Mutating a minibinder against a bacterial PIN domain nuclease

The target is a bacterial PIN domain nuclease, a component of a toxin-antitoxin system.

Target sequence: MKLLLDTHALLWWLDGDERLPEPCRELIGGEGNIVLVSAASAWEITTKARLGKLPGAVAVAADFRKCLATQDFTPLAISLDHAVRAGNLPGPHRDPFDRMLIAQSQAEGVPLISNETLFDQYGIRRVW

Starting binder sequence: MEGFTPEEQAELYRGYLSLGPRLFQERFPKAIRRAFGKEVPLWIASDRVWRALRRLYRAERGLR

In silico complex, binder last:
């Protein structure tokens, strides 16, 4: 199956962090699953690492392409349709990176691995 | 492979032969952390072990 990681799920997987639940780890590690990592997560990670807001992400930010290659993760580009959807999502105070992940989960019809229960109101399949 | 007992090395090599890199990382995180310490992020340490095992595999089979 195809599945999309939110940014924290990606970082917790990369560091073996137990905040990522075992069912999620089984899905991400599962043979035959295609694990998508959004360009929005790359943008979020590089931005927040530069600002000192994600100190554990500095190595990922330094070579994001190597990170994807070592993990056999598939990059998901941001399309015009994704951008239009993200901009049109209801609610005035949502992280733009989160809005993009929601929009991509909708557009691509893939589950989103995320612990953020607020995403449930957007009618996506959230896995945690 | 430095930092691993012969038994660990054999288990890691069997893992390399049978698992993809994601499942390898998930299967052996404690052994990898012990060998590399907390200074090296897990995904980097795991990749280093994976590449070392690949070199061993290629050498045993006469590959470059």
């Amino acid at each position: 199956m195809k599945l999309l990681l939110d940014t924290h799920a990606l970082l917790w997987w990369l560091d073996g962090d137990e905040r990522l639940p075992e069912p999620c780890r089984e899905l991400i590690g599962g043979e035959g699953n295609i694990v998508l990592v959004s360009a929005a997560s790359a943008w979020e990670i590089t931005t927040k690492a530069r600002l000192g807001k994600l100190p554990g992400a500095v190595a990922v930010a330094a070579d994001f392409r190597k990170c994807l290659a070592t993990q056999d993760f598939t990059p998901l580009a941001i399309s015009l349709d994704h951008a239009v959807r993200a901009g049109n999502l209801p609610g005035p105070h949502r992280d733009p990176f989160d809005r993009m992940l929601i929009a991509q989960s909708q557009a691509e019809g893939v589950p989103l691995i995320s612990n953020e229960t607020l995403f449930d109101q957007y009618g996506i399949r959230r896995v945690w | 492979m430095e930092g691993f007992t012969p038994e660990e090395q054999a288990e890691l090599y069997r893992g390399y032969l049978s698992l993809g890199p994601r499942l390898f990382q998930e299967r052996f995180p404690k052994a990898i952390r012990r060998a590399f310490g907390k200074e090296v992020p897990l995904w980097i340490a795991s990749d280093r072990v994976w590449r070392a095992l690949r070199r061993l595999y290629r050498a045993e089979r006469g590959l470059r």

Every structure and change in binding described here comes from prediction, not measurement.

The first step changes binder Pro21 to Ala, Gln25 to Phe, Arg33 to Leu and Leu42 to Arg. Pro21 grazes target Thr70 and Asp72, while Gln25 hydrogen-bonds to target Gln71 and the Trp13 backbone. Arg33 bonds to the backbone of target Asp15, against which Leu42 rests. With these mutations present, the binder's predicted hold loosens sharply. No reliable pose emerges; lost hydrogen bonds may contribute, but no single mutation can be blamed.

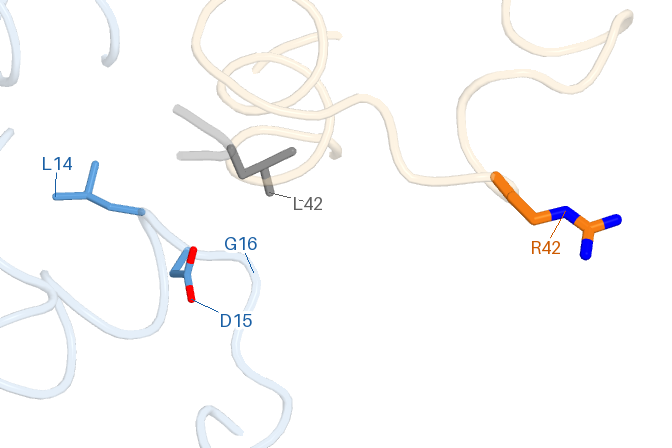
Leu42 to Arg, overlaid on the earlier pose near target Leu14, Asp15 and Gly16, with the old side chain gray, the new orange and target residues blue. Dashes in these pictures mark polar contacts in a single prediction; some don't hold up in repeat predictions, and the text doesn't count them.

Again from the starting design, Pro41 goes to Met and Leu42 to Ser. Pro41, in a loop, brushes target Ala59, and Leu42, in the third helix, lies against target Asp15. I'd call this pair a heavy loser for predicted binding. The binder cannot be placed with confidence, perhaps because serine offers less packing surface or the loop loses proline's rigidity.

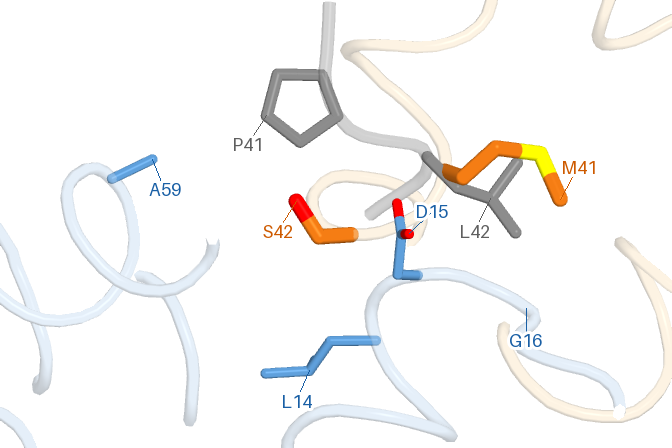
Leu42 to Ser and Pro41 to Met, overlaid on the earlier pose near target Asp15 and Ala59.

Next comes Leu23 to Met alone, at a second-helix position that rests on target Gly29. The resulting binder is a far weaker predicted hit than the starting design. Its placement is uncertain, leaving no contacts to explain so large an effect from so mild a mutation.

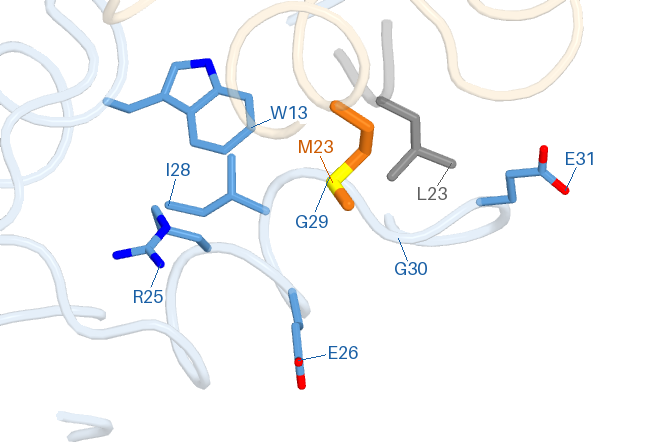
Leu23 to Met, overlaid on the earlier pose near target Gly29.

The next step changes Trp43 to Tyr and Asp47 to Gln in the third helix. Trp43 shares a backbone hydrogen bond with target Leu14 and nestles among Leu14, Ala59, Val60, Lys66 and Cys67; Asp47 leans on target Thr70. If these mutations go ahead, the starting design is expected to be much the better binder. No dependable pose results. Tyrosine's smaller ring may cover this largely hydrophobic patch poorly, though its effect is not isolated.

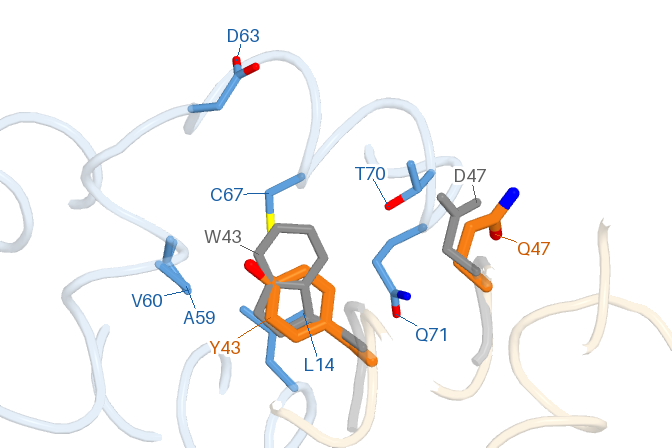
Trp43 to Tyr and Asp47 to Gln beside target Leu14, Val60, Cys67 and Thr70.

Gln25 to Asn is then paired with Asp47 to Trp. The glutamine bonds to target Trp13 and Gln71, and the aspartate touches target Thr70. The pair severely compromises predicted affinity, and the binder's position is unresolved. Asparagine may be too short for glutamine's bonds, or tryptophan too bulky for its site.

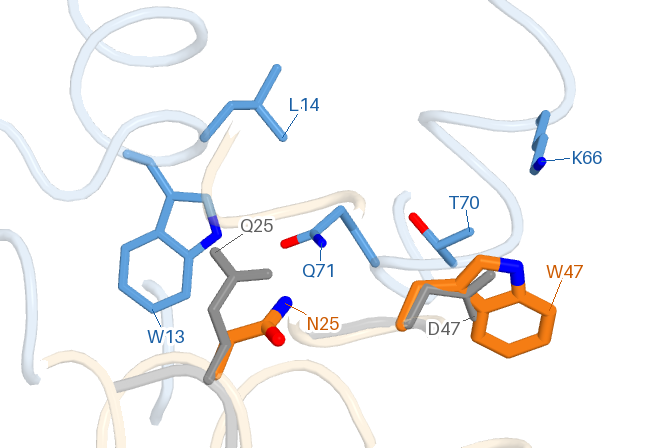
Asp47 to Trp and Gln25 to Asn, overlaid on the earlier pose near target Trp13, Thr70 and Gln71.

Leu23 to Tyr and Gln25 to Trp put aromatic rings where the binder meets target Gly29 and bonds to Trp13 and Gln71. Provided both are present, the modelled grip becomes far looser. There is no trustworthy pose, possibly because the rings crowd the second helix away from the target.

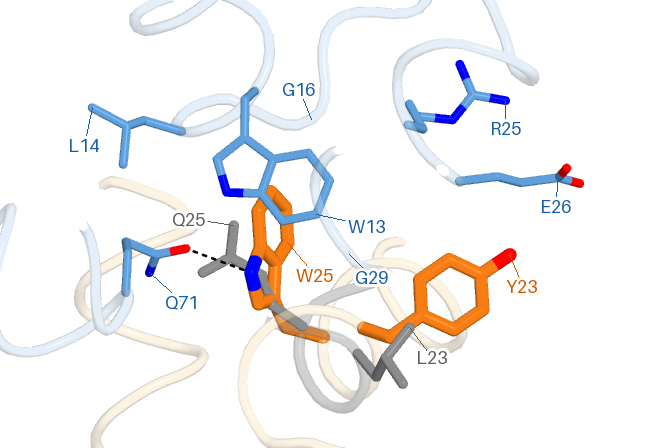
Gln25 to Trp and Leu23 to Tyr beside target Trp13, Gly29 and Gln71.

The following step takes binder Pro21 to Asp and Glu26 to Tyr. The proline skims target Thr70 and Asp72, and the glutamate forms a salt bridge with target Arg25. I'd judge the pair a loser for predicted binding. Asp21 grazes target Gly29, while Tyr26 bonds to the backbones of target Trp12 and Asp17 and contacts Trp13, Gly16, Asp17, Leu20 and Arg25. However, binder Arg22 loses its packing against target Ile28 and its bond to the Asp72 backbone. Those losses and the missing salt bridge may outweigh the gains.

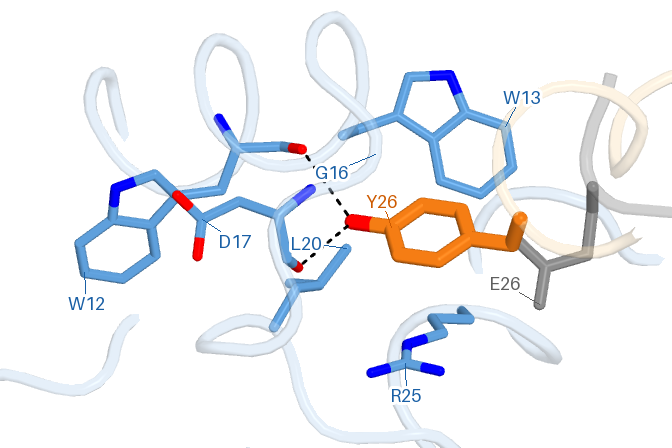
Binder Glu26 to Tyr among target Trp12, Trp13, Asp17 and Arg25.

Leu42 to Glu, on its own, replaces the side chain lying against target Asp15. This binder is computed to be a much weaker hit than the starting design. No clear pose is available, but repulsion between neighboring carboxylates and lost nonpolar packing are both plausible causes.

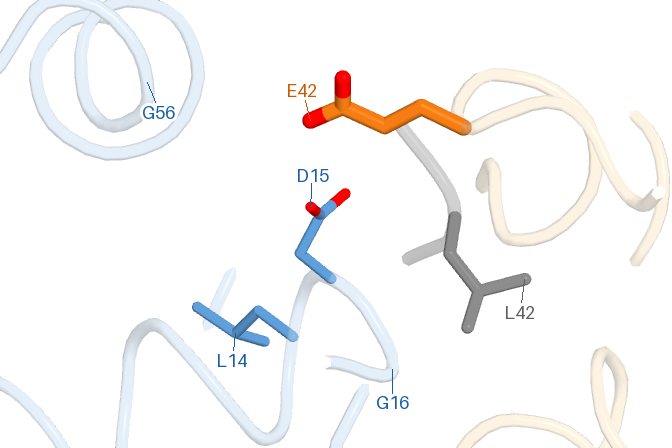
Leu42 to Glu, overlaid on the earlier pose near target Asp15.

Another step combines Leu19 to Lys, Gln25 to Ile, Ile44 to Lys and Asp47 to His. Leu19 and Ile44 lightly touch target Glu31 and Ala59 respectively, Gln25 bonds to target Trp13 and Gln71, and Asp47 meets target Thr70. If all go ahead, the starting design remains by far the better predicted binder. The complex is uncertain; isoleucine's inability to make side-chain hydrogen bonds is one possible cause.

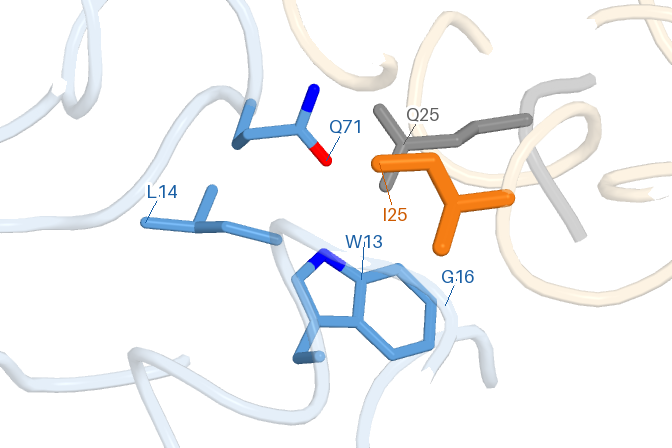
Gln25 to Ile beside target Trp13 and Gln71.

Binder Glu26 to Lys comes next, with Phe36 to Tyr. The glutamate pairs with target Arg25, while Phe36 has no lasting target contact. These mutations boost predicted affinity, and both carry forward in the best design so far. Lys26 forms a salt bridge with target Glu22 and lies along target Trp13, Arg25 and Glu26, although binder Gln25 loses its bond to Trp13. Lysine's long chain and positive tip may suit this partly acidic surface, but Tyr36 could also contribute.

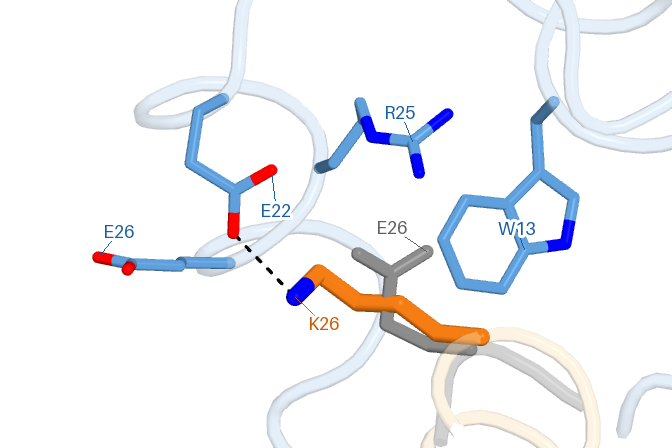
Binder Glu26 to Lys beside target Trp13, Glu22, Arg25 and Glu26.

On that design, Leu23 goes to Glu, Gln25 to Leu, Asp47 to Leu and Tyr57 to Glu. The first three contact target Gly29, Gln71 and Thr70 respectively; Tyr57 has no steady partner on the target. With this set present, the hold is predicted to slacken greatly. No credible pose remains, perhaps because the Gln71 bond is removed and a charge replaces nonpolar packing at Gly29.

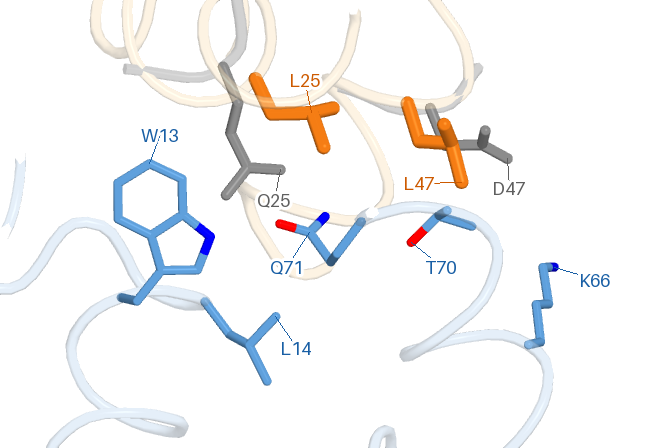
Asp47 to Leu and Gln25 to Leu, overlaid on the earlier pose near target Thr70 and Gln71.

The next step changes Arg22 to Tyr, Leu23 to Asn, Lys26 to Met and Trp43 to Ala. Arg22 bonds to the target backbone at Ile28, Gly30, Asn33, Gln71 and Asp72. Leu23 covers target Gly29, Lys26 pairs with target Glu22, and Trp43 fills the patch around target Leu14 and Val60. I'd call the combination a severe loser for modelled binding. The binder has no convincing placement, plausibly because it gives up a polar network and its main hydrophobic contact together.

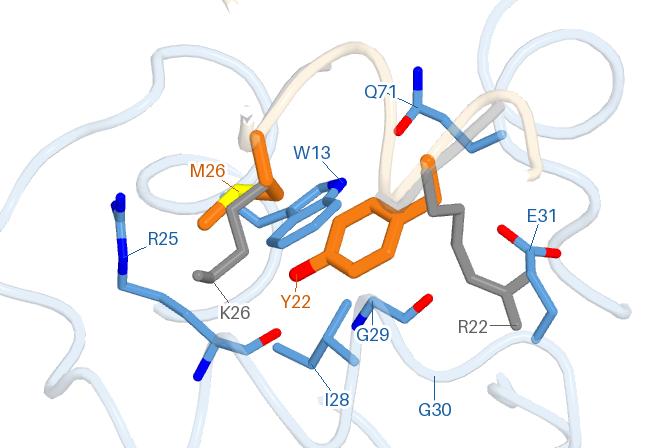
Arg22 to Tyr and Lys26 to Met, overlaid on the earlier pose near target Trp13, Arg25, Ile28 and Gln71.

Pro21 to Asn and Gln25 to Ser follow. Pro21 now brushes target Glu31 and Thr70, and Gln25 bonds to target Gln71. The variant is a far weaker predicted hit than the best design so far. Its pose is unsettled; serine may fall short of Gln71, or proline may help shape the second helix.

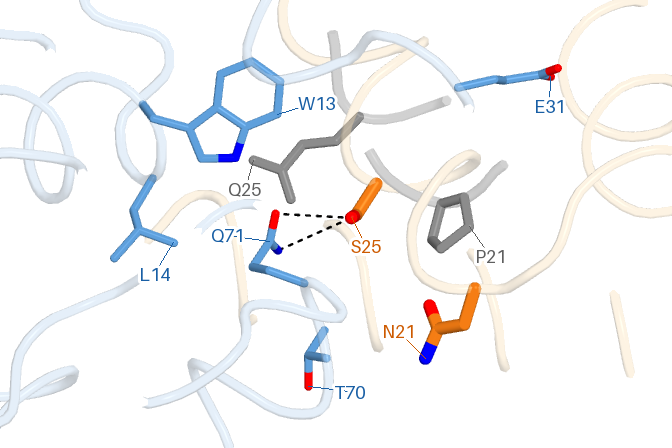
Gln25 to Ser and Pro21 to Asn near target Glu31, Thr70 and Gln71.

Then come Arg22 to Lys, Leu23 to Phe, Arg33 to Ile and Asp47 to Gln. Arg22 makes its backbone bonds beside target Trp13 and Phe73, and the others contact target Gly29, Asp15 and Thr70 respectively. If these go ahead, the best design so far is expected to bind far better than the variant. No firm pose is found. Lysine keeps the charge but probably cannot reproduce arginine's spread of hydrogen bonds, though the other mutations may matter too.

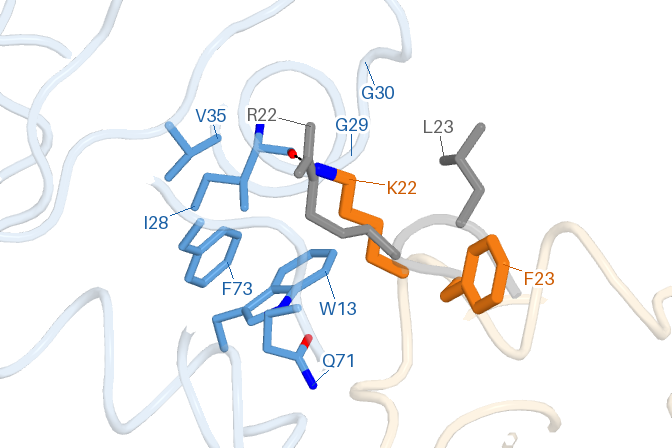
Arg22 to Lys and Leu23 to Phe near target Trp13, Gly29, Gln71 and Phe73.

Leu23 to Met returns, again replacing the leucine against target Gly29, now alongside binder Lys26 and Tyr36. The mutation raises predicted affinity and is kept. Met23 still rests on Gly29, while Lys26 gains a salt bridge to target Glu26 and Arg33 a bond to the target Gly16 backbone; Trp43 loses touch with target Thr70. Flexible methionine may let the helix settle differently. Since it fares so badly in the starting design, its benefit appears to depend on Lys26, Tyr36 or both.

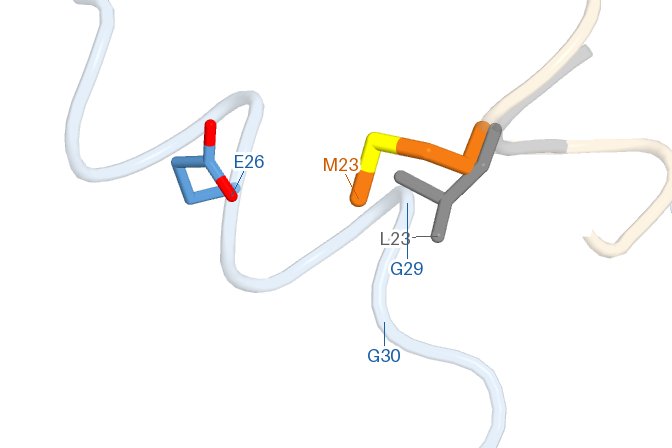
Leu23 to Met beside target Glu26, Gly29 and Gly30.

Gln25 to Asn and Leu42 to Gln next alter the binder's contacts with target Gln71 and Asp15. Provided both are present, the computed hold weakens drastically. The binder cannot be reliably positioned. Shorter reach at position 25 and added polarity at 42 are both candidate reasons.

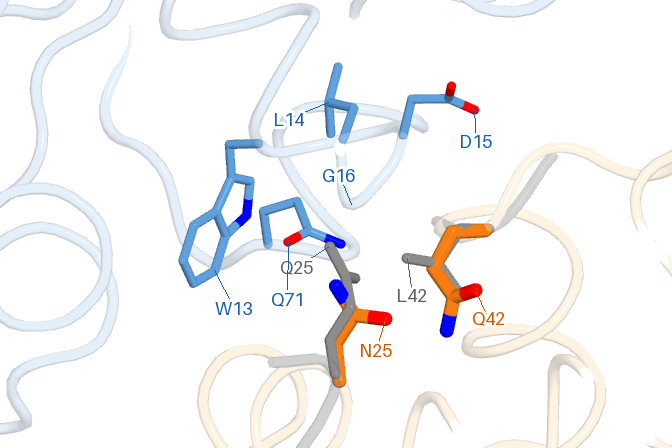
Leu42 to Gln and Gln25 to Asn near target Asp15 and Gln71.

Arg33 to Lys, alone, replaces a second-helix residue bonded to the backbones of target Asp15 and Gly16. I'd rate it a loser for predicted binding. Lys33 keeps the Asp15 bond but drops the one to Gly16, probably because its amine spans less backbone than arginine's broad guanidinium group.

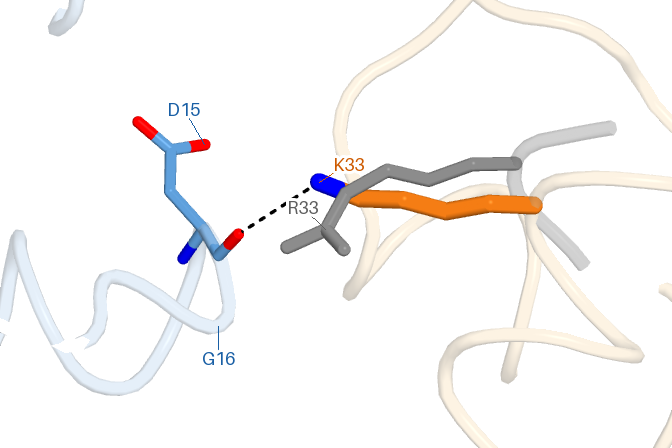
Arg33 to Lys beside target Asp15 and Gly16.

Arg33 to Lys is then combined with Pro29 to Ala, Ser46 to Ala and Arg54 to Glu. Of these helical residues, only Arg33 steadily touches the target, at Asp15 and Gly16. This binder is a stronger predicted hit than the best design so far, and all four mutations carry forward. Lys33 again bonds only to Asp15, and Trp43 regains target Thr70. Because Lys33 alone is unfavorable, the gain presumably involves the other mutations. Alanine may stabilize the helices, but their separate effects are unknown.

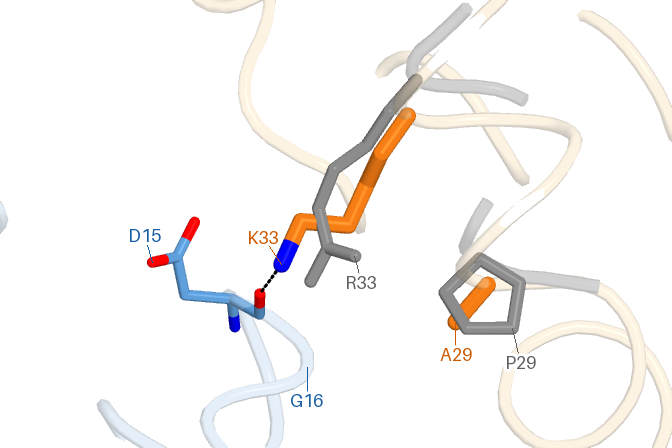
Arg33 to Lys and Pro29 to Ala, with target Asp15 and Gly16.

Lys26 to Asp is tried with Ile44 to Leu. Lys26 forms salt bridges with target Glu22 and Glu26, and Ile44 skims target Ala59. If the pair goes ahead, the best design so far is roughly matched in predicted binding, so neither is kept. Asp26 pairs with target Arg25 and still touches Trp13. Binder Lys30 gains a salt bridge to target Glu18, while Arg22 loses one to target Asp72, and Met23 and Trp43 lose backbone hydrogen bonds. Gains and losses may cancel.

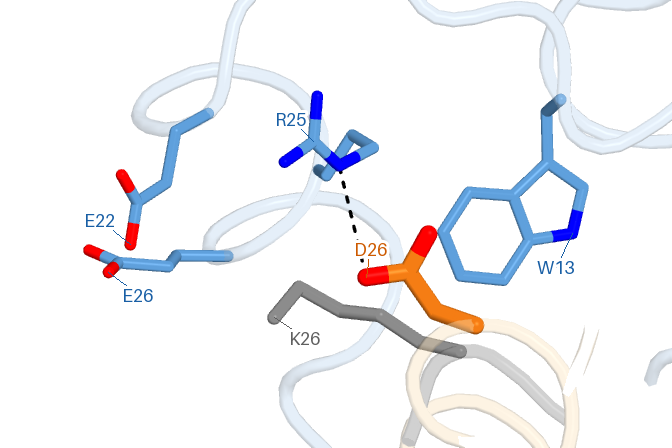
Lys26 to Asp beside target Trp13, Glu22, Arg25 and Glu26.

The best design overall carries Leu23 to Met, Glu26 to Lys, Pro29 to Ala, Arg33 to Lys, Phe36 to Tyr, Ser46 to Ala and Arg54 to Glu. It is predicted to bind far better than the start, with a confidently modelled interface.

Final binder sequence: MEGFTPEEQAELYRGYLSLGPRMFQKRFAKAIKRAYGKEVPLWIAADRVWRALERLYRAERGLR

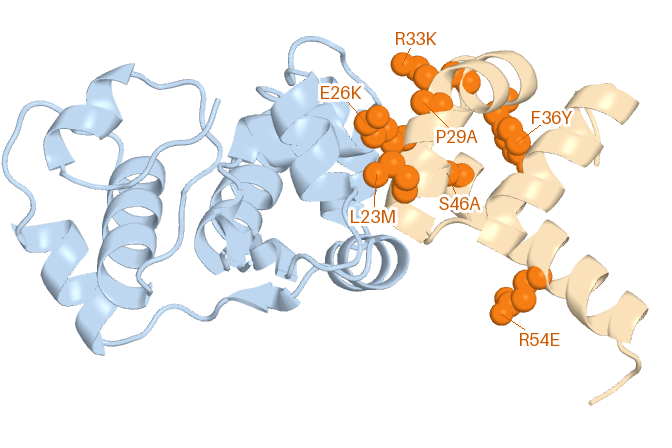
The final complex, with the target pale blue, the binder pale orange and side chains that differ from the start as orange spheres.

The predictions favor an interface built around binder Arg22 and Trp43. Arginine supplies hydrogen bonds to the target backbone and salt bridges to target Glu31 and Asp72, while tryptophan spreads a large ring over target Leu14, Ala59, Val60 and Cys67. In support, they favor glutamine at 25 to reach target Gln71, nonpolar leucine at 42 against target Asp15, and aspartate at 47 beside target Thr70. Every variant replacing any of these five fares far worse, although only Leu42 to Glu is tested alone.

Binder position 26 faces both charges on the target, and designs with lysine or aspartate can fare comparably. Methionine at 23 is favored with Lys26 and Tyr36 in place, but not in the starting design. At 33, the predictions favor a donor to the target backbone, with arginine ahead of lysine in the direct comparison. They argue against an acid at 42 and against adding aromatic bulk at 23, 25 or 26 in the combinations tried, and they suggest that helical positions outside the interface can also improve binding.